A binder for this response regulatory domain-containing protein has to cover hydrophobic side chains while accommodating the acidic groups and exposed loop backbone beside them. Burying nonpolar surface is generally favorable, but burying a polar group without a partner carries a cost. All structures and outcomes here are computed, so experiments might show different effects.

Target sequence: MSPTLPGNTGLPCRLILVVEDEPTIREFLCEILEDEGFATQGVPTADEALVFIDRHPEQVRLLLTDITMPGTLNGAGLANRVRERWPAMPVLVMSGYETPQSSGIRYPVSFIRKPWTIGQILDSVGDALKPEGGRLQ

Starting minibinder: NDAGLSPKQKKKRKAKRKRFRRLKRQFAGMIAEVTEQIKHASGGERAALTQQFYQWKIIYDYKAMVLAQ

A model of the two together, with the target as the first chain:
């Protein structure tokens, strides 16, 4: 990934936004995704994620968020807001025990069960970014 | 096997061993803490701690595998 000036949307490389409050996990997720050639940006809260997406919506190709995070907005709330405002943005949710029905998420999103493996993360991201089967970007 | 290694290869192996020691130290504390907590937990708390333990182990195993290359 080549960092560019803010507002430059001419580059084909867009980033995966990683939302995770635990810094070791956040840094690791960015590491494994970048090792696969994806550009990433990590943020520790849902509020920071919304600020980032609101400023750079065309630069975010996928949201990867933990469902449980401290604060008034959690990952389910983040997923709902993102799907409402940016319906083309794929959302992956990392969840320990929440099901799609128990999560409070009102839109179709993909769930990654914790504890996740590197393969599960990479497969889920790859599937979410595929144009086949109605997952157009 | 040191007998077949150049000075450059010996230095690389030593640096790799040092990286393994740092990685082990980083994760040993986190894994030991959650392992101790699991011993005294039950129900949903134990399940959450068990998830955390395996998440740390998965991350450690991956980082160790990369370093071994």
């Amino acid at each position: 990934m080549s960092p560019t000036l803010p507002g430059n949307t001419g580059l084909p490389c867009r980033l995966i936004l990683v939302v995770e409050d635990e810094p070791t996990i956040r840094e690791f997720l960015c590491e494994i995704l970048e090792d696969e050639g994806f550009a990433t940006q990590g943020v520790p809260t849902a509020d920071e994620a919304l600020v980032f997406i609101d400023r750079h919506p065309e630069q975010v190709r996928l949201l990867l968020t933990d469902i449980t995070m401290p604060g008034t907005l959690n990952g389910a709330g983040l997923a709902n807001r993102v799907r409402e405002r940016w319906p083309a943005m794929p959302v992956l949710v990392m969840s320990g025990y929440e099901t799609p029905q128990s999560s409070g998420i009102r839109y179709p999103v993909s769930f990654i069960r914790k504890p996740w493996t590197i393969g599960q993360i990479l497969d889920s991201v790859g599937d979410a970014l595929k144009p086949e089967g109605g997952r157009l970007q | 096997n040191d007998a077949g290694l150049s000075p450059k290869q010996k230095k690389k192996r030593k640096a790799k061993r040092k990286r393994f020691r740092r990685l082990k130290r980083q994760f040993a504390g986190m894994i030991a803490e959650v392992t101790e907590q699991i011993k005294h937990a039950s129900g949903g708390e134990r399940a959450a701690l068990t998830q955390q333990f395996y998440q740390w182990k998965i991350i450690y195993d991956y980082k160790a595998m990369v370093l071994a290359q």

The target offers a helical surface, including Ile25, Phe28 and Glu31, and loops bearing Tyr97 and the stretch from Lys114 to Thr117. Every replacement is in the binder: positions 26 to 33 lie in its first helix, and 47 to 63 in its second. Each variant is made from, and compared with, the running best, initially the starting design.

## Variant 1

What happens to binding with glycine in place of Ala47, glutamate in place of Gln55 and valine in place of Ile59?

Prediction: Binding probably deteriorates sharply.

Originally, Ala47 touches target Tyr97, Gln55 hydrogen-bonds to the backbone of target Trp116, and Ile59 rests against target Phe28. The variant has no reliable pose, so explanations are tentative: glutamate lacks glutamine's hydrogen-bond donor, and the smaller residues offer less surface.

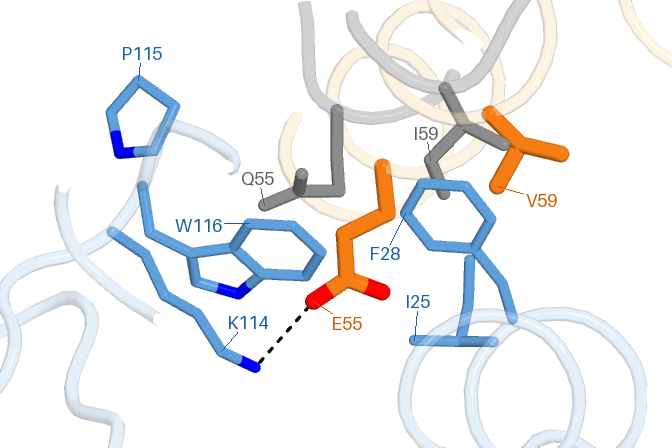
The Glu55 and Val59 replacements near target Phe28, Pro115 and Trp116, with old side chains gray, new ones orange and target residues blue. Here and below, any dashes link polar atoms that lie close in one sampled model; the text follows the consensus of the predictions, so the two can differ.

## Variant 2

If you tried leucine in place of both Gln52 and Ile58, with valine in place of Ile59, what would you anticipate?

Prediction: A steep decline in binding.

Gln52 only grazes target Ile25, while the isoleucines meet target Thr117 and Phe28. Again no dependable pose emerges. Val59 is common to both variants so far, which makes it a suspect, though it is never tested alone.

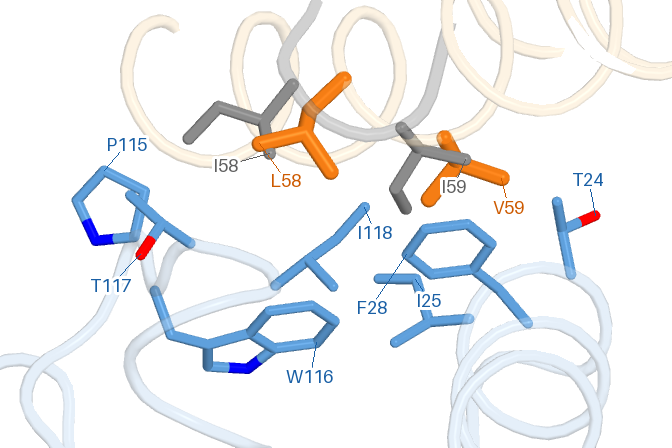
The Leu58 and Val59 replacements near target Phe28 and Thr117.

## Variant 3

Do tryptophan in place of Gln51, isoleucine in place of Gln52 and threonine in place of Gln55 affect binding?

Prediction: They seem to: binding weakens.

Trp51 extends its contact from target Lys114 to Pro115, while Ile52 finds no steady partner. Thr55 touches target Ile25 but gives up Pro115 and the Trp116 backbone bond, perhaps because it is too short.

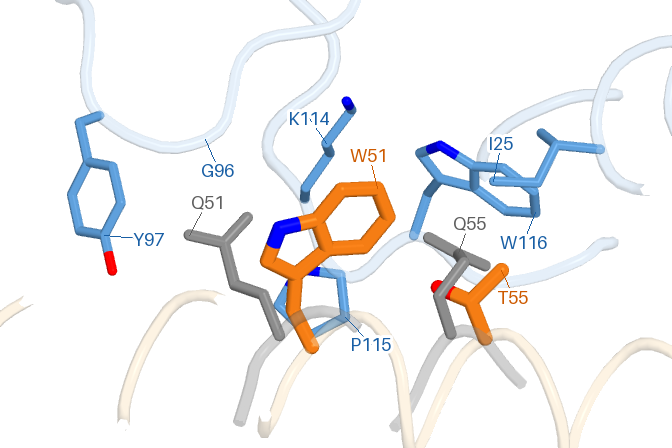
The Trp51 and Thr55 replacements near target Ile25, Lys114, Pro115 and Trp116.

## Variant 4

Does glutamate in place of Gln51, with leucine in place of Gln55, favor binding or disfavor it?

Prediction: The pair disfavors it.

Glu51 still touches target Lys114, but forms no salt bridge. Leu55 keeps contact with target Pro115 and Trp116, yet its hydrocarbon side chain cannot hydrogen-bond. A new bond from binder Tyr62 to target Asp35 apparently does not compensate.

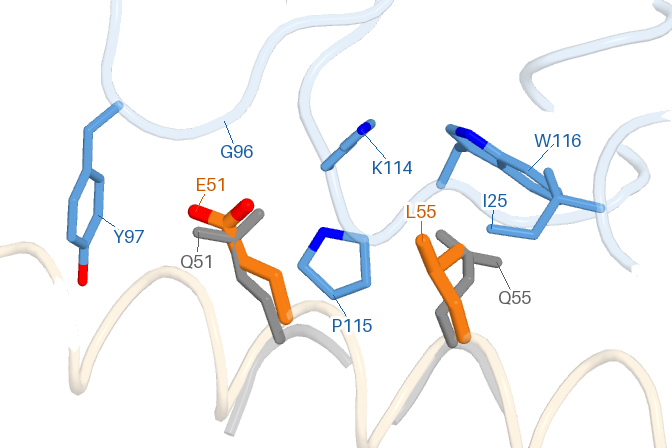
The Glu51 and Leu55 replacements near target Lys114, Pro115 and Trp116.

## Variant 5

Is phenylalanine in place of Ala48, with tryptophan in place of Gln51, enhancing, neutral or detrimental to affinity?

Prediction: Detrimental.

Phe48 settles against target Tyr97, which alanine scarcely reached, and Trp51 adds target Gly96 and Pro115 to its Lys114 contact. These added contacts do not explain the decline.

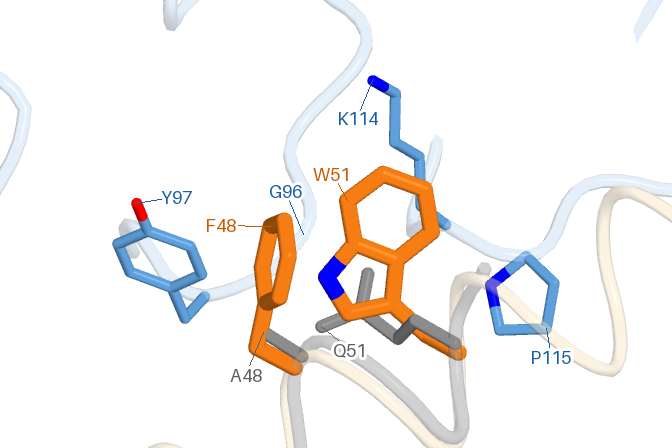
The Trp51 and Phe48 replacements near target Gly96, Tyr97, Lys114 and Pro115.

## Variant 6

How does affinity change with arginine in place of Ala48, threonine in place of Ile58 and glutamine in place of Tyr62?

Prediction: Affinity falls a long way.

No trustworthy pose is found. Ala48 contributed little contact and Ile58 met target Thr117, but Tyr62 covered target Phe28, Ile32 and Ile118. Losing a ring from that hydrophobic patch is one plausible cause.

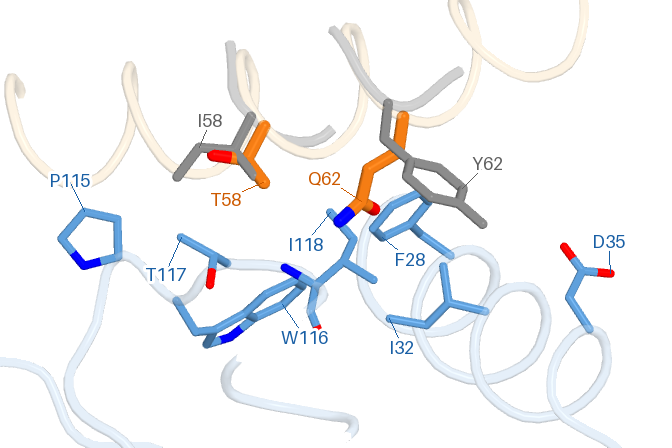
The Gln62 and Thr58 replacements, laid onto the earlier design's pose, near target Phe28, Ile32, Thr117 and Ile118.

## Variant 7

What happens to binding with methionine in place of Gln51 and leucine in place of Gln55?

Prediction: Binding probably deteriorates.

Met51 reaches beyond target Lys114 to Gly96, Tyr97 and Pro115. Leu55 again touches the loop without the Trp116 backbone bond. Since variant 4 declines with a different residue at 51, the shared leucine is the likelier liability.

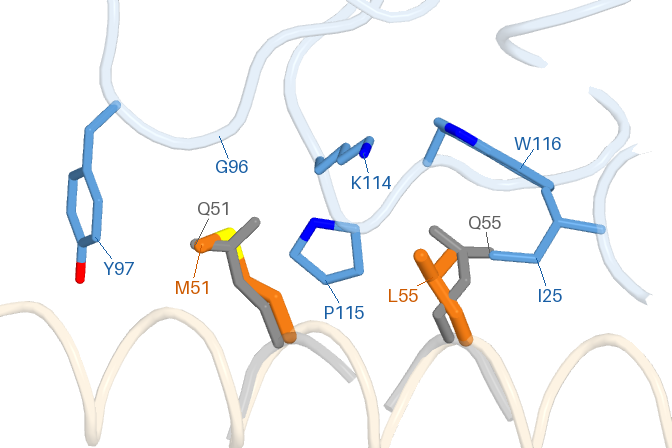
The Met51 and Leu55 replacements near target Tyr97, Lys114, Pro115 and Trp116.

## Variant 8

What would you anticipate from tyrosine in place of Phe27, serine in place of Ala47 and tryptophan in place of Tyr62?

Prediction: A large decline in binding.

Tyr27 gains a hydrogen bond to target Thr24, and Trp62 adds target Glu31 to the hydrophobic patch it covers. However, Ser47 loses target Tyr97, and binder Trp56 loses target Glu22 and Thr24. The larger rings may disturb the fit nearby.

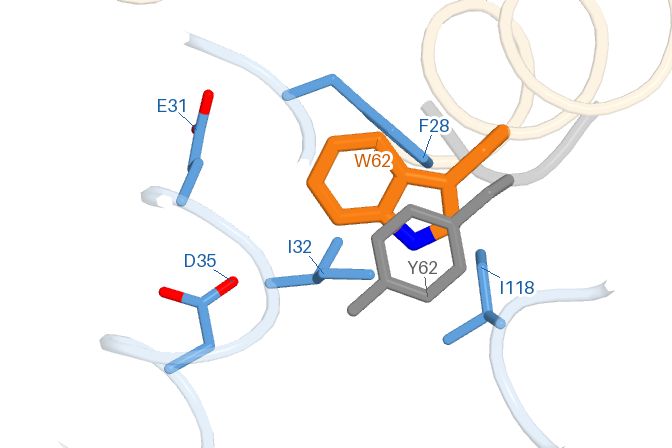
The Trp62 replacement near target Phe28, Glu31, Ile32 and Ile118.

## Variant 9

Do glutamate in place of Trp56 and leucine in place of Lys57 affect binding?

Prediction: They seem to: binding weakens greatly.

Lys57 had no steady partner, whereas Trp56 lay against target Glu22, Thr24 and Ile25. The variant cannot be placed with confidence, but glutamate would remove a ring and bring negative charge toward target Glu22.

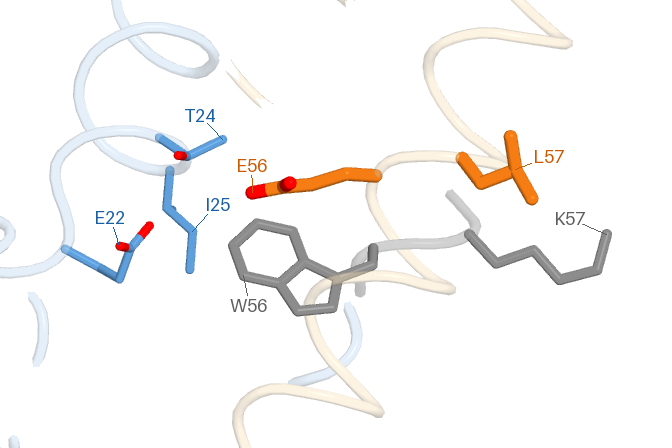
The Glu56 and Leu57 replacements near target Glu22, Thr24 and Ile25.

## Variant 10

Does methionine in place of Gln51, with tyrosine in place of Trp56, favor binding or disfavor it?

Prediction: The pair favors it, and this becomes the running best.

Met51 keeps target Lys114 and adds Tyr97. Tyr56 gives up target Thr24 but stays against Ile25 and hydrogen-bonds to Glu22. A hydroxyl-bearing ring plausibly suits this partly hydrophobic, partly acidic spot, although neither replacement is isolated. Both carry forward.

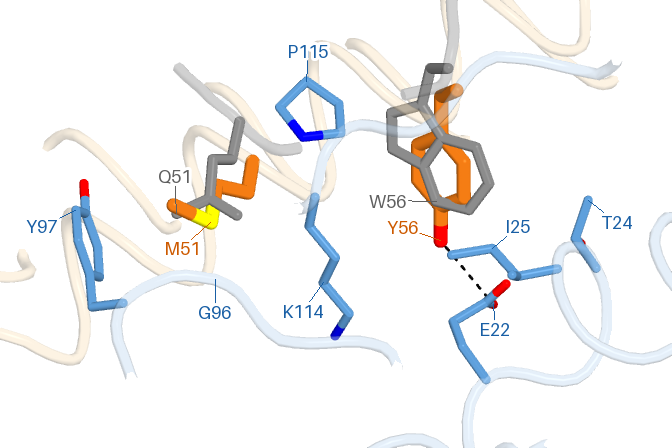
The Met51 and Tyr56 replacements near target Glu22, Ile25, Tyr97 and Lys114.

## Variant 11

Classify the combined effect on affinity of proline in place of Ala32, arginine in place of Glu33 and glutamine in place of Met51: enhancing, neutral or detrimental?

Prediction: Strongly detrimental.

Positions 32 and 33 make no steady target contact before or after. Gln51 trades target Tyr97 for Gly96, and binder Arg19 gains a salt bridge to target Glu31. The contacts explain little; proline may disrupt the binder's first helix.

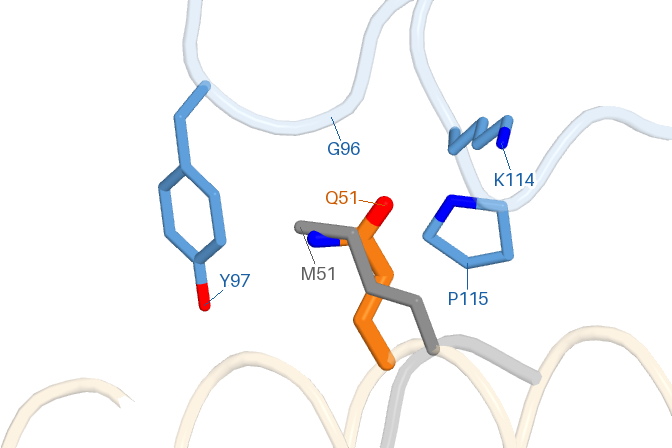
The Gln51 replacement near target Gly96, Tyr97 and Lys114.

## Variant 12

How does affinity change with aspartate in place of Gln26, serine in place of Tyr54 and tyrosine in place of Gln55?

Prediction: Affinity falls sharply.

Asp26 loses a marginal contact with target Thr24, and Ser54 no longer reaches target Pro115. Tyr55 hydrogen-bonds to target Trp116, but not to its backbone. Binder Ile58 also leaves Pro115, so poorer coverage of that nonpolar ring may contribute.

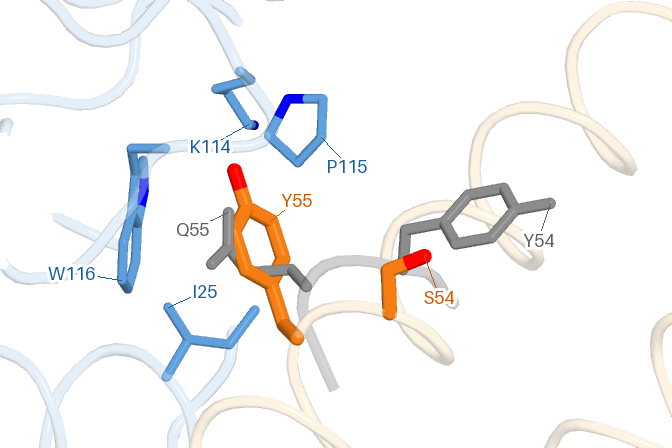
The Tyr55 and Ser54 replacements near target Lys114, Pro115 and Trp116.

## Variant 13

What happens to binding with serine in place of Gln55, phenylalanine in place of Tyr56 and lysine in place of Tyr62?

Prediction: Binding probably deteriorates severely.

No credible pose results. Serine may be too short for the target Trp116 backbone, phenylalanine cannot hydrogen-bond to target Glu22, and lysine would bring charge to target Phe28 and Ile118. Their individual costs cannot be separated.

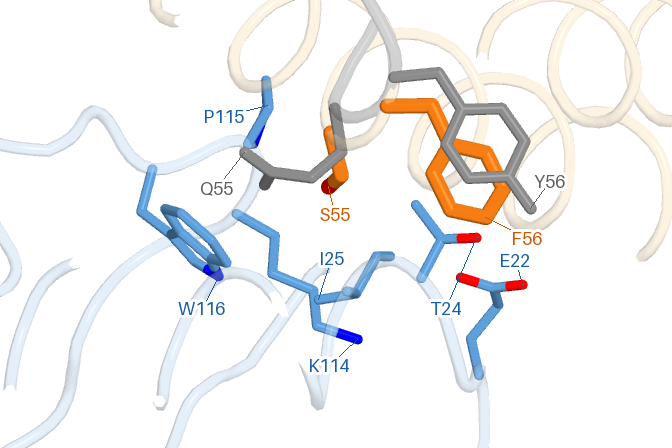
The Ser55 and Phe56 replacements, laid onto the earlier design's pose, near target Glu22, Ile25 and Trp116.

## Variant 14

If you tried isoleucine in place of Phe27, aspartate in place of Ala47 and histidine in place of Tyr56, what would you anticipate?

Prediction: A decline in binding.

Ile27 keeps target Thr24, and Asp47 keeps target Tyr97 while adding a backbone hydrogen bond. His56 loses the bond to target Glu22 and only brushes it and Ile25, suggesting that this smaller, more polar ring fills the spot less well.

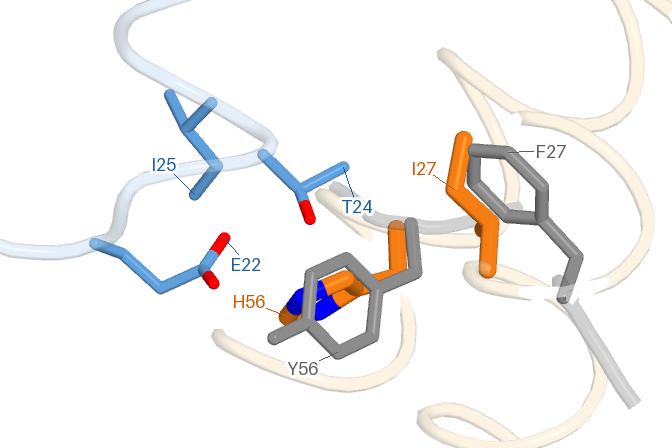
The His56 and Ile27 replacements near target Glu22, Thr24 and Ile25.

## Variant 15

Do serine in place of Met30, threonine in place of Met51 and tyrosine in place of Gln55 affect binding?

Prediction: They seem to: binding weakens substantially.

Ser30 loses target Thr24, Thr51 loses target Tyr97 and Lys114, and the pose shifts. Both are probably too short. Tyr55 retains a hydrogen bond to the target Trp116 backbone, so that bond alone appears insufficient.

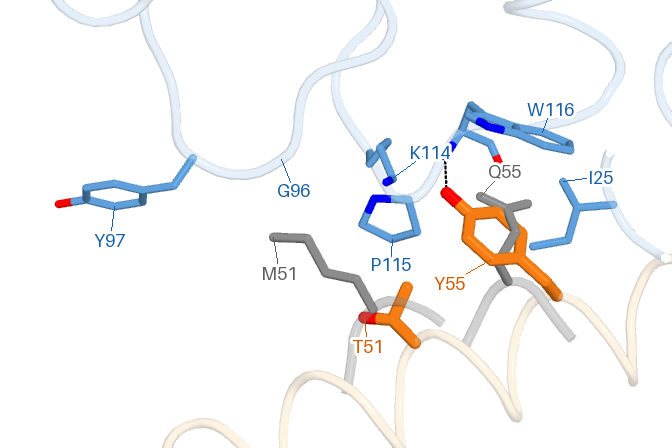
The Tyr55 and Thr51 replacements near target Tyr97, Lys114, Pro115 and Trp116.

## Variant 16

Do glycine in place of Ala28, glutamine in place of Met51 and leucine in place of Lys63 favor binding or disfavor it?

Prediction: They favor it strongly, and all three enter the new running best.

Binder position 28 has no steady target contact either way, and Gln51 keeps target Lys114 but releases Tyr97. Leu63 stays against target Phe28 and gives up lysine's salt bridge to Glu31. Binder Arg19 now pairs with that glutamate, and binder Lys16 meets target Asp35.

Leucine plausibly suits the aromatic surface better than lysine. Gln51 and the Arg19 bridge also appear in variant 11, so neither guarantees a gain.

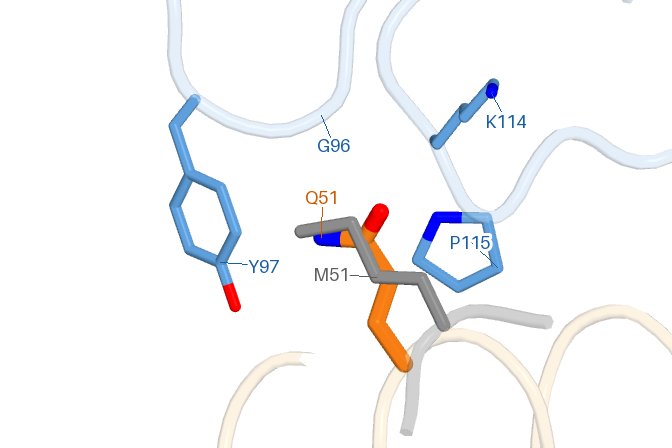
The Gln51 replacement near target Tyr97, Lys114 and Pro115.

## Variant 17

Is methionine in place of Gln55, with alanine in place of Ile58, enhancing, neutral or detrimental to affinity?

Prediction: Detrimental.

Met55 touches target Lys114, Pro115 and Trp116 but loses glutamine's hydrogen bonding to Trp116. Ala58 falls short of target Pro115, which isoleucine reached. Either loss could account for the result.

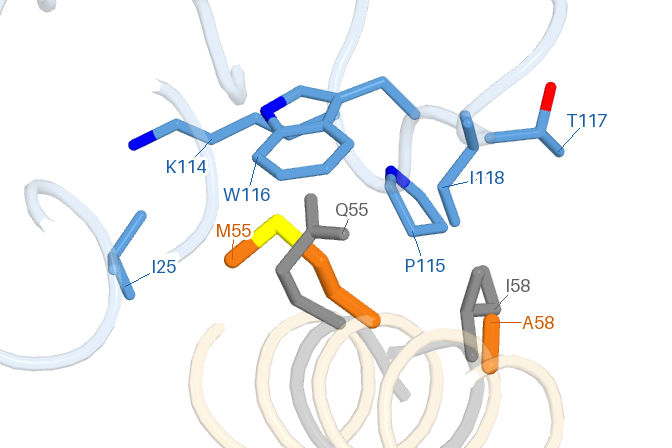
The Met55 and Ala58 replacements near target Lys114, Pro115 and Trp116.

## Variant 18

How does affinity change with glycine in place of Ala48, phenylalanine in place of Tyr56 and isoleucine in place of Leu63?

Prediction: Affinity holds roughly steady, and the running best stays.

Gly48 gains a backbone hydrogen bond to target Tyr97, Phe56 loosens contact with target Ile25, and Ile63 keeps target Phe28. Tyr56 already lacks its bond to target Glu22 in the running best, so its hydroxyl may be dispensable, though opposing effects could cancel.

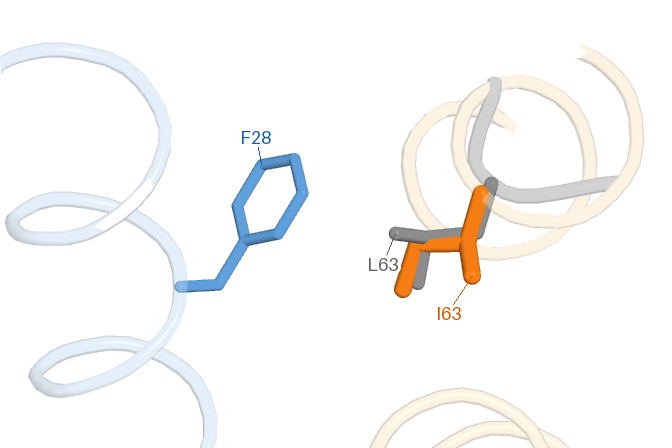
The Ile63 replacement beside target Phe28.

## Variant 19

What happens to binding with tryptophan in place of both Ala47 and Gln55, and lysine in place of Ile59?

Prediction: Binding probably deteriorates.

Trp47 exchanges a backbone hydrogen bond to target Tyr97 for packing. Trp55 reaches target Ile121 but loses Trp116, as does Lys59, which brings charge beside target Ile25 and Phe28. Binder Gln51 and Tyr54 also lose the loop, suggesting that the added bulk fits poorly.

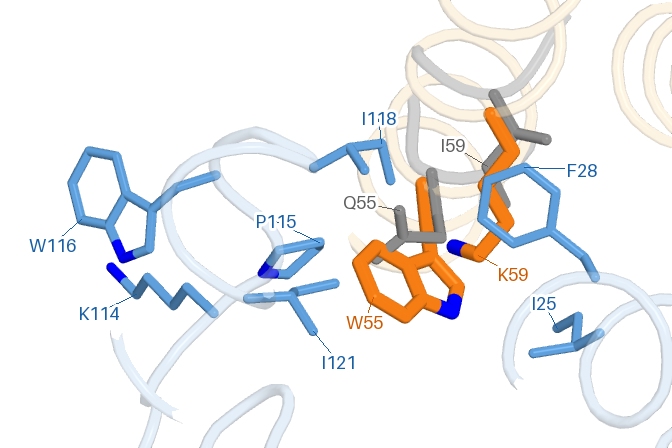
The Trp55 and Lys59 replacements near target Phe28, Trp116 and Ile121.

## What this target wants

The best design overall is variant 16, predicted to bind far better than the start. It differs by glycine in place of Ala28, tyrosine in place of Trp56 and leucine in place of Lys63.

Final sequence: NDAGLSPKQKKKRKAKRKRFRRLKRQFGGMIAEVTEQIKHASGGERAALTQQFYQYKIIYDYLAMVLAQ

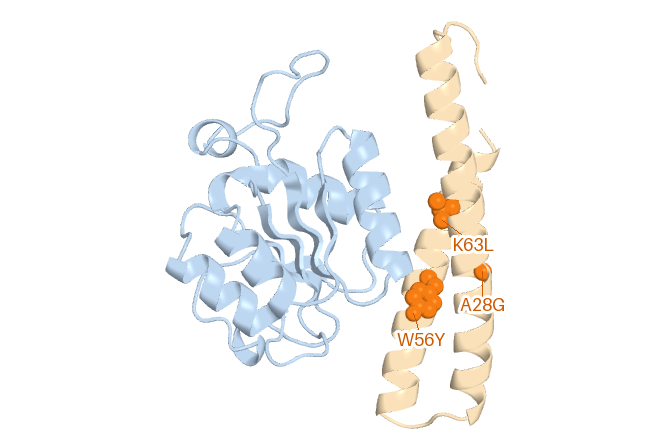
The final complex, with the target pale blue, the binder pale orange and side chains that differ from the start as orange spheres.

Because replacements always came in groups, preferences at single positions are inferences. The predictions favor a hydrophobic face on the binder's second helix: Ile59, Tyr62 and leucine or isoleucine at 63 around target Phe28, with Tyr54 and Ile58 against target Pro115. They also favor Gln55, whose amide can hydrogen-bond to the target Trp116 backbone; every variant replacing it is predicted to bind less well.

Position 56 appears to suit tyrosine or phenylalanine near target Ile25, position 51 glutamine or methionine beside target Lys114, and position 47 alanine at target Tyr97. On the first helix, Phe27 and Met30 cover target Thr24, while Lys16, Arg19 and Arg22 pair with target Asp35, Glu31 and Glu27, respectively.

The predictions discourage shortening the packing side chains, placing charge at 56, 59 or 62, putting proline in the first helix, and adding tryptophan beside the target's loops simply to make more contact.